# Side-chain chemistry at a minibinder interface with RelE

A protein surface rich in lysine and arginine poses an awkward chemical problem. Its charged groups are flexible and well hydrated, so a partner must compensate for the water it displaces while also fitting the nonpolar groups between them. Such a site occurs on the target considered here, the mRNA-degrading endonuclease RelE of a Bacteroidota RelBE toxin-antitoxin system.

Target sequence: MKVDFLAKFDKDVDNILDKSILEDIADVIETVELAENITELKNIKKLVGFKNAYRIKIGKYRIGFFFENQTVEFARVVHRKDIYKIFP

Starting sequence of the 93-residue minibinder: GYSPAETKRIRKQQAAQIKVFIKEWFEENGIDVEVSSATEEKIDSQVATEDSLNLEFTDSKGNIWLMQFDLDLEGIIVLIAKNGEFVEIVYLN

The predicted pose of the binder on its target:
């Protein structure tokens, strides 16, 4: 699938110091690029109450993304305690 | 970390906490919903083994309530929607 990145996502990544989390984020991005549809993604949930917002779990972190027209737009990557306050 | 025995105990406590939360939240908001024994069994089984739980309720007025739980041993986060529209986020400790 096509992938895009919001500026806030790039800033969130810059704030992460744990190398294993950074490697897992990179693996998720690659998996999304290679996947044909979002149903192939592991640890994914559509957020209730929102049209096209999803999250992927990476340990204590959550990737928030929008999905439309075969395009995944990575919006945020923060700790689970914070993701639902700022995403979507 | 938590031992396997501690994990099982915490998840059992979290399942009980979720059941109480659901009933109290609907009551506090004046929403008439029945929580079935089948729903309580789903909570027990999914909280024991899963990192998320999605529940749907229909109130006496026909509104559809969705509760989506982000499960973790250190706390639970609940997203609540009414008729497909986001209402509230609640943190359970």
């Amino acid at each position: 699938m096509k992938v895009d990145f919001l500026a806030k996502f790039d800033k969130d990544v810059d704030n992460i110091l744990d190398k294993s989390i950074l490697e897992d984020i990179a693996d998720v991005i690659e998996t999304v690029e290679l996947a044909e549809n979002i149903t192939e993604l592991k640890n994914i949930k559509k957020l209730v109450g929102f049209k096209n917002a999803y999250r992927i779990k990476i340990g204590k972190y959550r990737i928030g993304f929008f999905f439309e027209n075969q395009t995944v737009e990575f919006a945020r990557v923060v700790h689970r305690k914070d993701i639902y306050k700022i995403f979507p | 970390g938590y031992s396997p025995a501690e994990t099982k105990r915490i998840r059992k406590q979290q399942a009980a906490q979720i059941k109480v939360f659901i009933k109290e939240w609907f009551e506090e908001n004046g929403i008439d919903v029945e929580v079935s024994s089948a729903t309580e069994e789903k909570i027990d089984s999914q909280v024991a083994t899963e990192d998320s739980l999605n529940l749907e309720f229909t109130d006496s007025k026909g509104n559809i309530w969705l509760m989506q739980f982000d499960l973790d041993l250190e706390g639970i986060i609940v997203l609540i929607a009414k008729n497909g529209e986001f209402v509230e986020i609640v943190y359970l400790n």

All structures and outcomes below are computed, and none has been measured in the laboratory. Each candidate carries one mutation and is compared with the parent sequence, the best design at that point. A mutation is carried forward only if it improves on that parent.

## 1. S52D

Relative to the starting sequence, S52D strengthens the predicted association with the target. Binder Ser52, on the first strand, hydrogen bonds to target Lys45. Aspartate rests against that lysine and forms salt bridges with target Arg55 and Lys57, while binder Asp51 releases Lys57. A carboxylate within reach of several basic groups probably outweighs that loss. This candidate becomes the parent sequence.

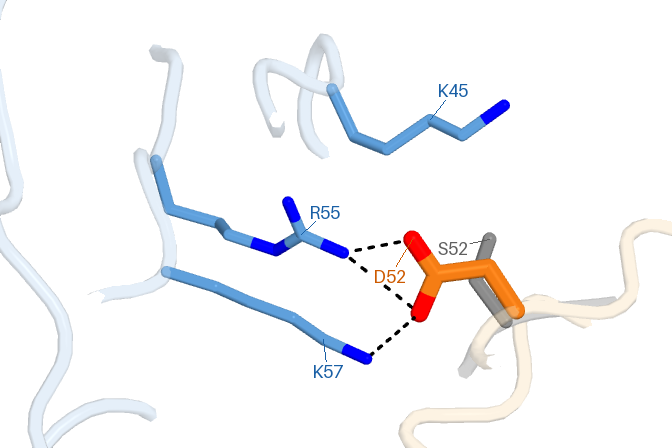
S52D with target Lys45, Arg55 and Lys57, showing the old side chain in gray, the new one in orange and target residues in blue. In every panel, a dashed line is a polar contact in that particular model; the text follows the consensus of the predictions, so the two can differ.

## 2. G75D

The mutation modeled here is G75D, and it appears to leave binding unaffected. On the binder's third strand, a backbone hydrogen bond to target Arg80 gives way to a salt bridge with the same residue, and binder Glu74 loses its pairing with target Lys60. Gains and losses may simply cancel.

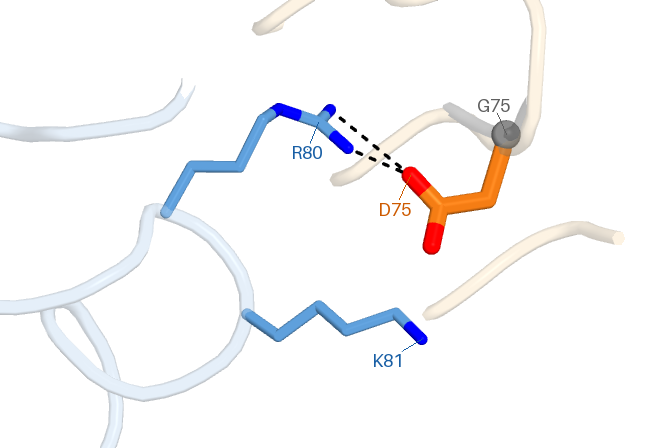
G75D beside target Arg80 and Lys81.

## 3. L71F

With L71F, predicted binding comes out weaker than for the parent sequence. Binder Leu71, on the second strand, only grazes target Lys57 and Arg80, and phenylalanine grazes Arg80 alone. Elsewhere, binder Asp72 gains a salt bridge to target Arg80, and binder Tyr91 loses its packing against target Lys81. These indirect changes offer no clear explanation.

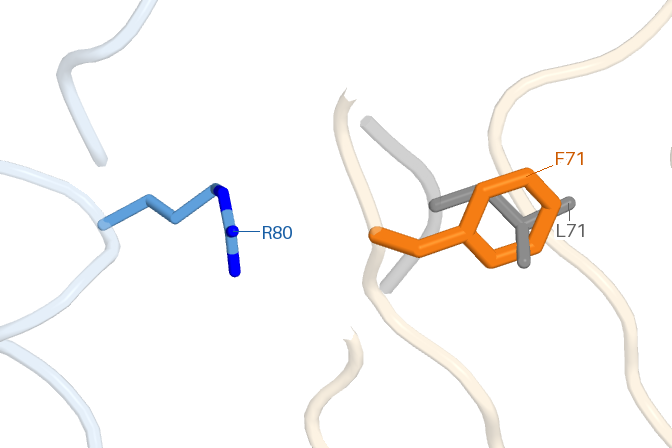
L71F near target Arg80.

## 4. I77W

Compared with the parent sequence, I77W weakens the computed association. Binder Ile77, on the third strand, lies against target Arg80 and Tyr84. Tryptophan spreads across target Lys81, Tyr84 and Lys85 and hydrogen bonds to the Arg80 backbone. That arginine loses its bonds to binder Asp70 and Gly75, pairing instead with binder Asp72 and Glu74, while Asp70 picks up target Arg55. The bulky indole seems to force a less favorable polar network.

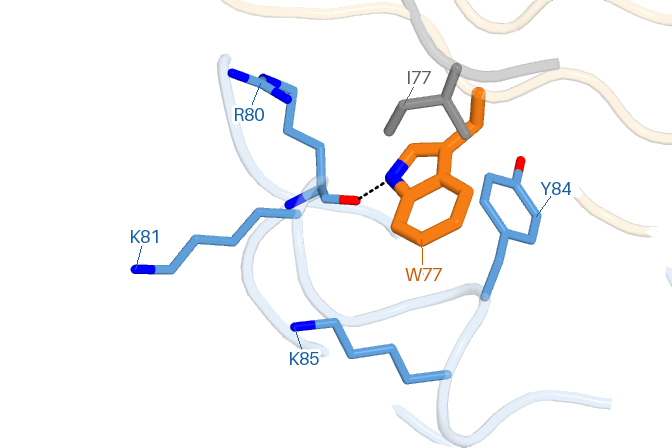
I77W among target Arg80, Lys81, Tyr84 and Lys85.

## 5. L71I

When L71I is modeled, binding appears unchanged. Isoleucine remains as marginal to target Lys57 and Arg80 as leucine. Binder Gln68 gains a hydrogen bond to the backbone of target Val48, and binder Asp70 a salt bridge to target Lys57, without evident benefit.

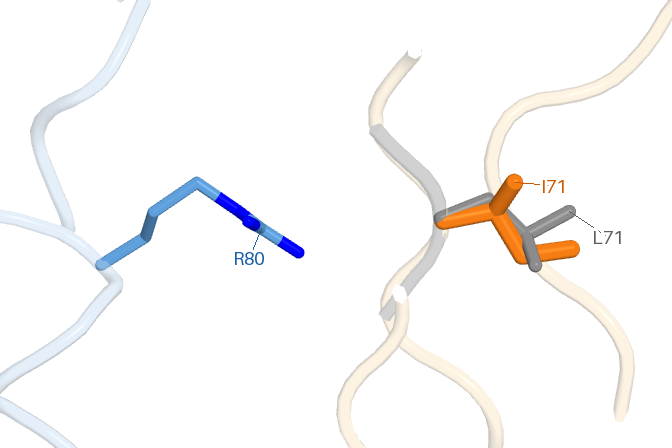
L71I near target Arg80.

## 6. D70L

With D70L, predicted binding is far weaker than for the parent sequence. From the second strand, binder Asp70 forms salt bridges with target Arg62 and Arg80, a backbone hydrogen bond to Arg80 and a hydrogen bond to target Tyr84. Leucine keeps only the packing against Tyr84.

Binder Asp52 also loses both salt bridges and binder Leu66 leaves target Val48, although binder Asp51 now pairs with target Lys45 and Lys57. A hydrocarbon here probably leaves clustered positive charges uncompensated and unsettles the surrounding interface.

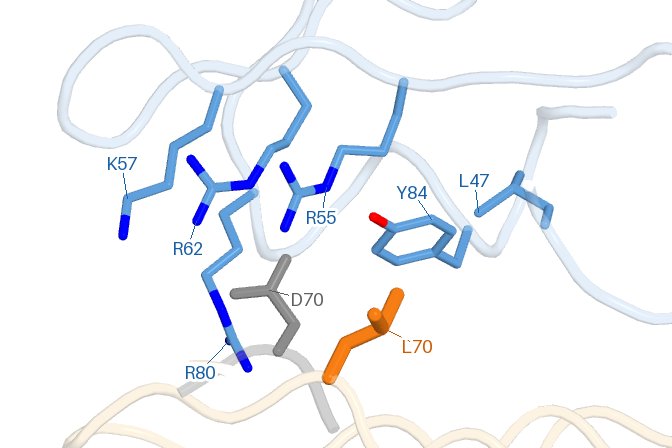
D70L with target Leu47, Arg55, Lys57, Arg62, Arg80 and Tyr84.

## 7. D70E

Relative to the parent sequence, D70E weakens the predicted association. Glutamate preserves the salt bridges and the contacts with target Tyr84, and even reaches target Arg55, but the backbone hydrogen bond to target Arg80 disappears. Both replacements at this position lose that bond, suggesting that the shorter geometry of aspartate matters alongside its charge.

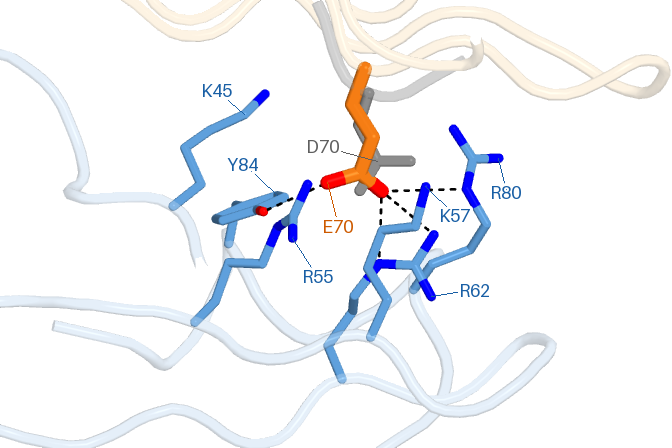
D70E with target Lys45, Arg55, Lys57, Arg62, Arg80 and Tyr84.

## 8. V47A

Modeling V47A shows no apparent effect on binding. The position lies in the binder's second helix, where neither valine nor alanine makes persistent contact with the target.

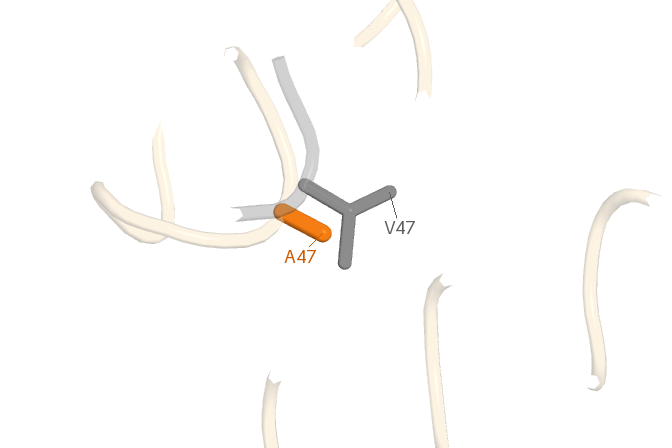
V47A, with no target residue near enough to be drawn.

## 9. L79E

With L79E, computed binding falls below that of the parent sequence. Binder Leu79, on the third strand, sits against target Tyr84, whereas glutamate contacts target Val48. Binder Phe86 also loses its packing and backbone hydrogen bond with target Gly49. A carboxylate seems ill suited to this nonpolar patch, despite the basic surroundings.

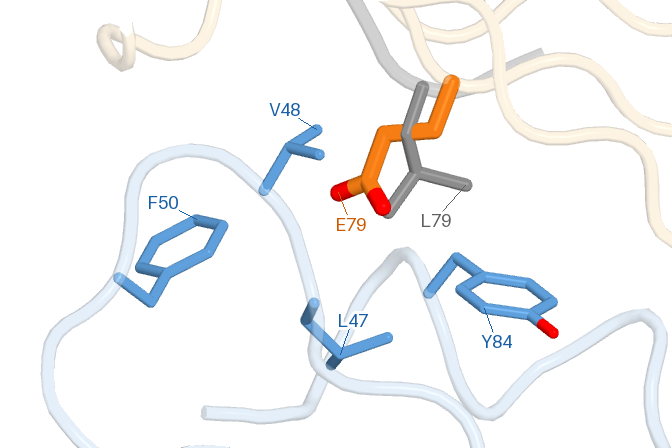
L79E among target Leu47, Val48, Phe50 and Tyr84.

## 10. D52A

Against the parent sequence, D52A weakens the modeled association. Alanine cannot form salt bridges with target Arg55 and Lys57, and only brushes target Lys45 and Arg55. Binder Asp51 resumes its pairing with Lys57 but, as in the serine variant, appears to be an inadequate substitute.

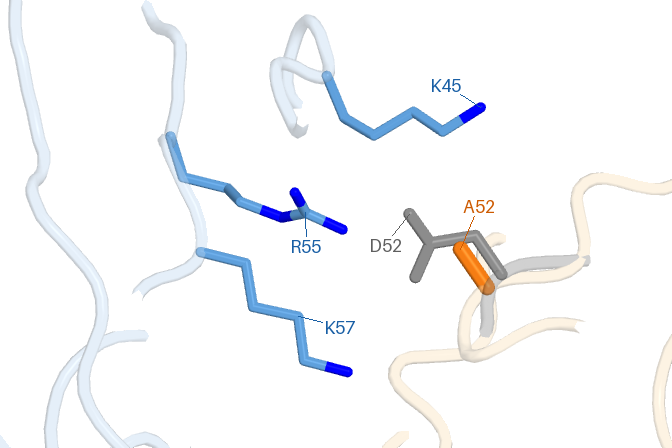
D52A facing target Lys45, Arg55 and Lys57.

## 11. D72T

This candidate models D72T, which appears to impair binding. Binder Asp72, on the second strand, lies against target Lys60 and Arg80 and forms a salt bridge with the lysine. Threonine contacts only Arg80, and its new hydrogen bond there probably cannot repay the lost ion pair.

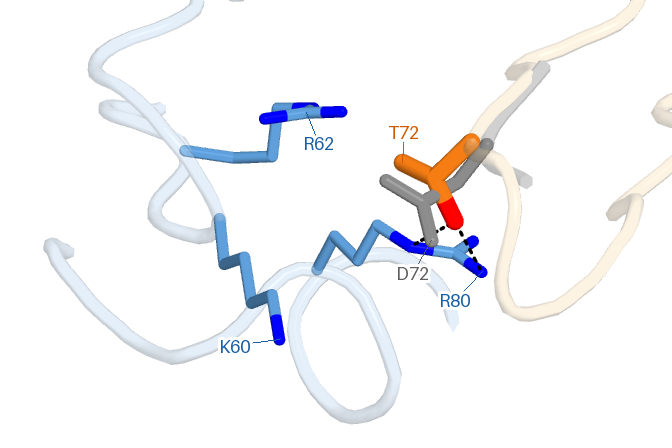
D72T with target Lys60, Arg62 and Arg80.

## 12. E85R

With E85R, predicted binding is about equal to that of the parent sequence. Either side chain on the binder's fourth strand scarcely reaches target Gly49, which may explain why even a charge reversal is tolerated.

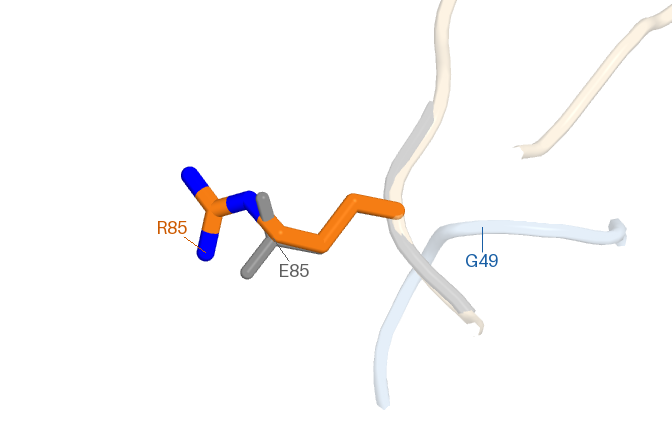
E85R near target Gly49.

## 13. I89V

Relative to the parent sequence, I89V strengthens the computed association. Binder Ile89, on the fourth strand, presses against target Tyr84, which the shorter valine hardly reaches. Binder Leu79 meanwhile gains contact with target Leu47. Removing a methylene may let the neighboring nonpolar surfaces settle together. I89V joins S52D in the parent sequence.

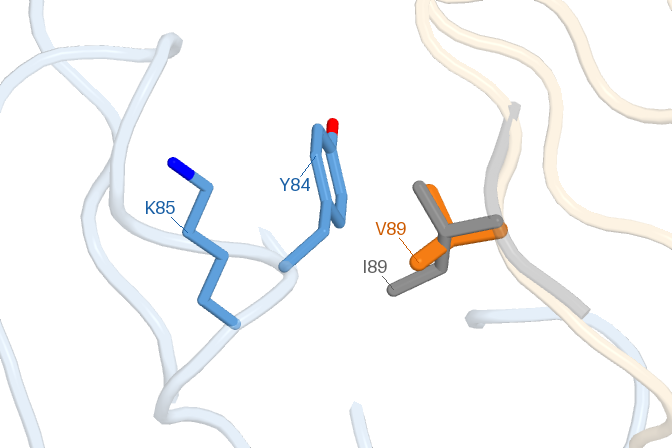
I89V beside target Tyr84 and Lys85.

## 14. L71I with Val89

Modeled in the updated parent sequence, L71I appears to leave binding unaffected. Its own contacts remain slight. The additional bonds from binder Gln68 and Asp70 recur, along with a backbone hydrogen bond from binder Asp51 to target Lys57, so extra contacts need not mean a better prediction.

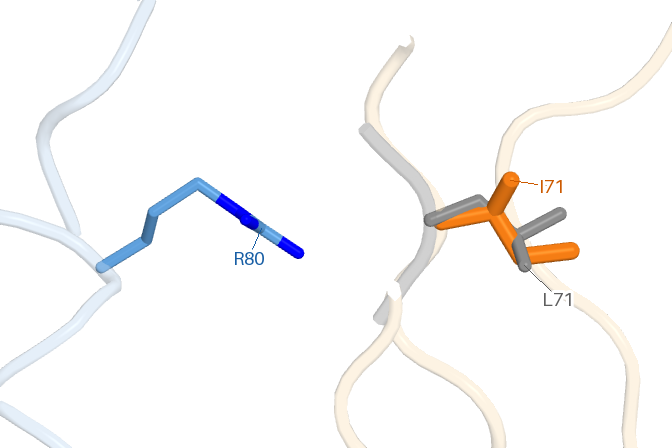
L71I shown with target Arg80.

## 15. Y91R

With Y91R, modeled binding comes out weaker than for the parent sequence. Binder Tyr91, on the fourth strand, lies along target Lys81 and Lys85 and hydrogen bonds to the Lys81 backbone. Arginine retains the Lys81 contacts but brings a positive charge close to Lys85. Repulsion and lost aromatic packing probably both contribute.

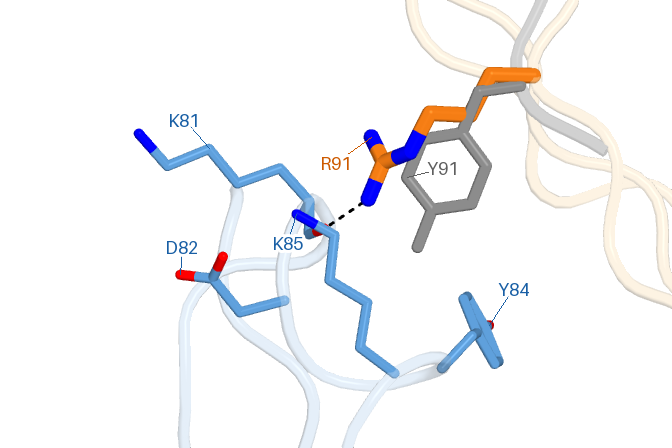
Y91R with target Lys81, Asp82, Tyr84 and Lys85.

## 16. L66E

Compared with the parent sequence, L66E strengthens the predicted association. Both side chains rest on target Val48 from the binder's second strand. Binder Asp51 gains a salt bridge and a backbone hydrogen bond to target Lys57, and binder Gln68 a hydrogen bond to the Val48 backbone. The glutamate forms no salt bridge itself, so the benefit may reflect these adjustments or longer-range attraction to the basic surface. L66E is carried forward.

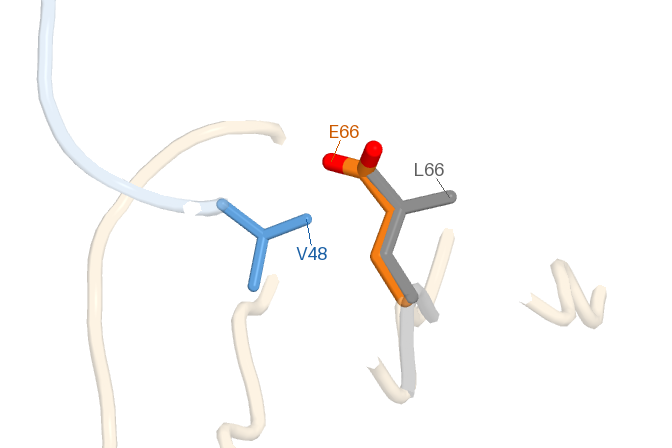
L66E beside target Val48.

## 17. F86M

The mutation modeled in this case is F86M, and it appears to impair binding. Binder Phe86, on the fourth strand, covers target loop residues Gly49 and Phe50 and shares a backbone hydrogen bond with Gly49. Methionine contacts target Val48 and Phe50 but lacks that bond, and binder Leu79 withdraws from target Leu47. The rigid ring may help keep the two backbones aligned.

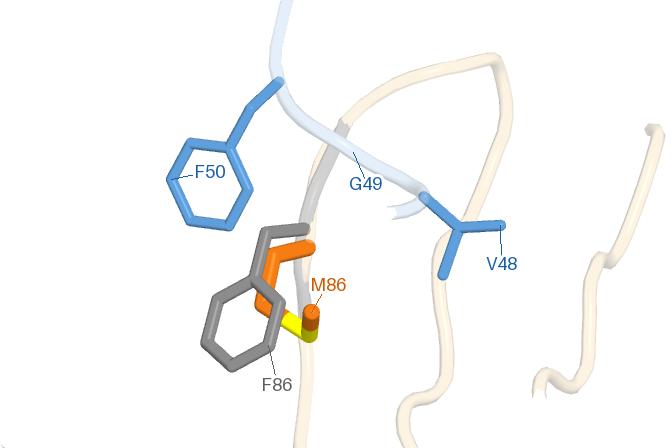
F86M with target Val48, Gly49 and Phe50.

## 18. T7V

With T7V, computed binding roughly matches that of the parent sequence. Neither residue maintains contact with the target from the binder's first helix, so the hydroxyl group seems dispensable to the interface.

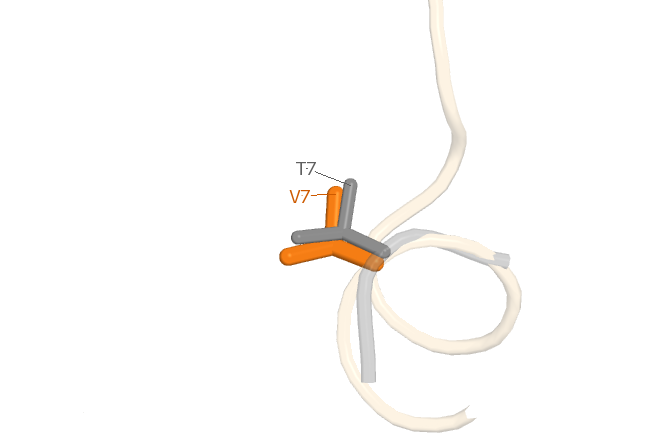
T7V, with no target residue within drawing distance.

## 19. L71I with Glu66 and Val89

Relative to the parent sequence, L71I does not alter the predicted association. Isoleucine again only skims target Lys57 and Arg80. The two aliphatic isomers appear interchangeable in every background examined, in contrast to the larger phenylalanine.

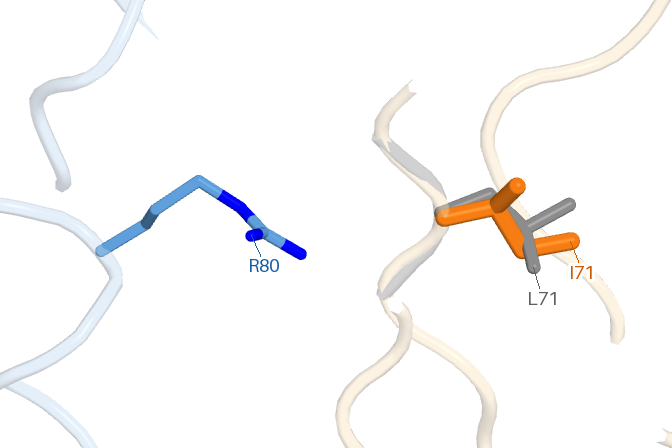
L71I alongside target Arg80.

## What the predictions favor

The best design combines S52D, L66E and I89V. It ranks far above the starting sequence, and its interface is predicted with confidence.

Final sequence: GYSPAETKRIRKQQAAQIKVFIKEWFEENGIDVEVSSATEEKIDSQVATEDDLNLEFTDSKGNIWEMQFDLDLEGIIVLIAKNGEFVEVVYLN

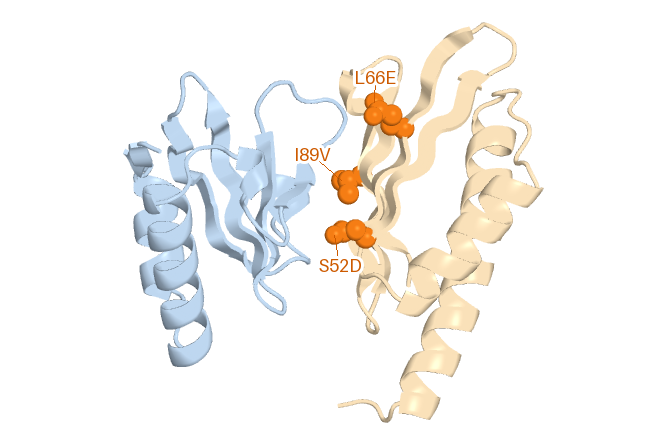
The final complex, with the target in pale blue, the binder in pale orange and side chains that differ from the start as orange spheres.

The predictions favor a binder sheet that presents precisely placed carboxylates to the target's basic residues. Binder Asp70 is central, engaging target Lys57, Arg62, Arg80 and Tyr84, and even glutamate is a poorer fit there. Binder Asp52 serves target Arg55 and Lys57, while binder Asp72 serves target Lys60. Glutamate is also preferred to leucine at binder position 66, for less certain reasons.

Beside this charged network, the predictions favor nonpolar side chains of suitable size. Binder Ile77 and Leu79 meet target Tyr84, with the smaller valine preferred at binder position 89. Aromatic rings suit binder position 86, against target Gly49 and Phe50, and binder position 91, along target Lys81 and Lys85.

The binder changes to avoid are replacing the aspartates at 52, 70 and 72, adding aromatic bulk at 71 or 77, placing an acid at 79, removing the ring at 86 and introducing positive charge at 91. The mutations tried at binder positions 7, 47 and 85, which have little or no contact with the target, make no appreciable difference to predicted binding.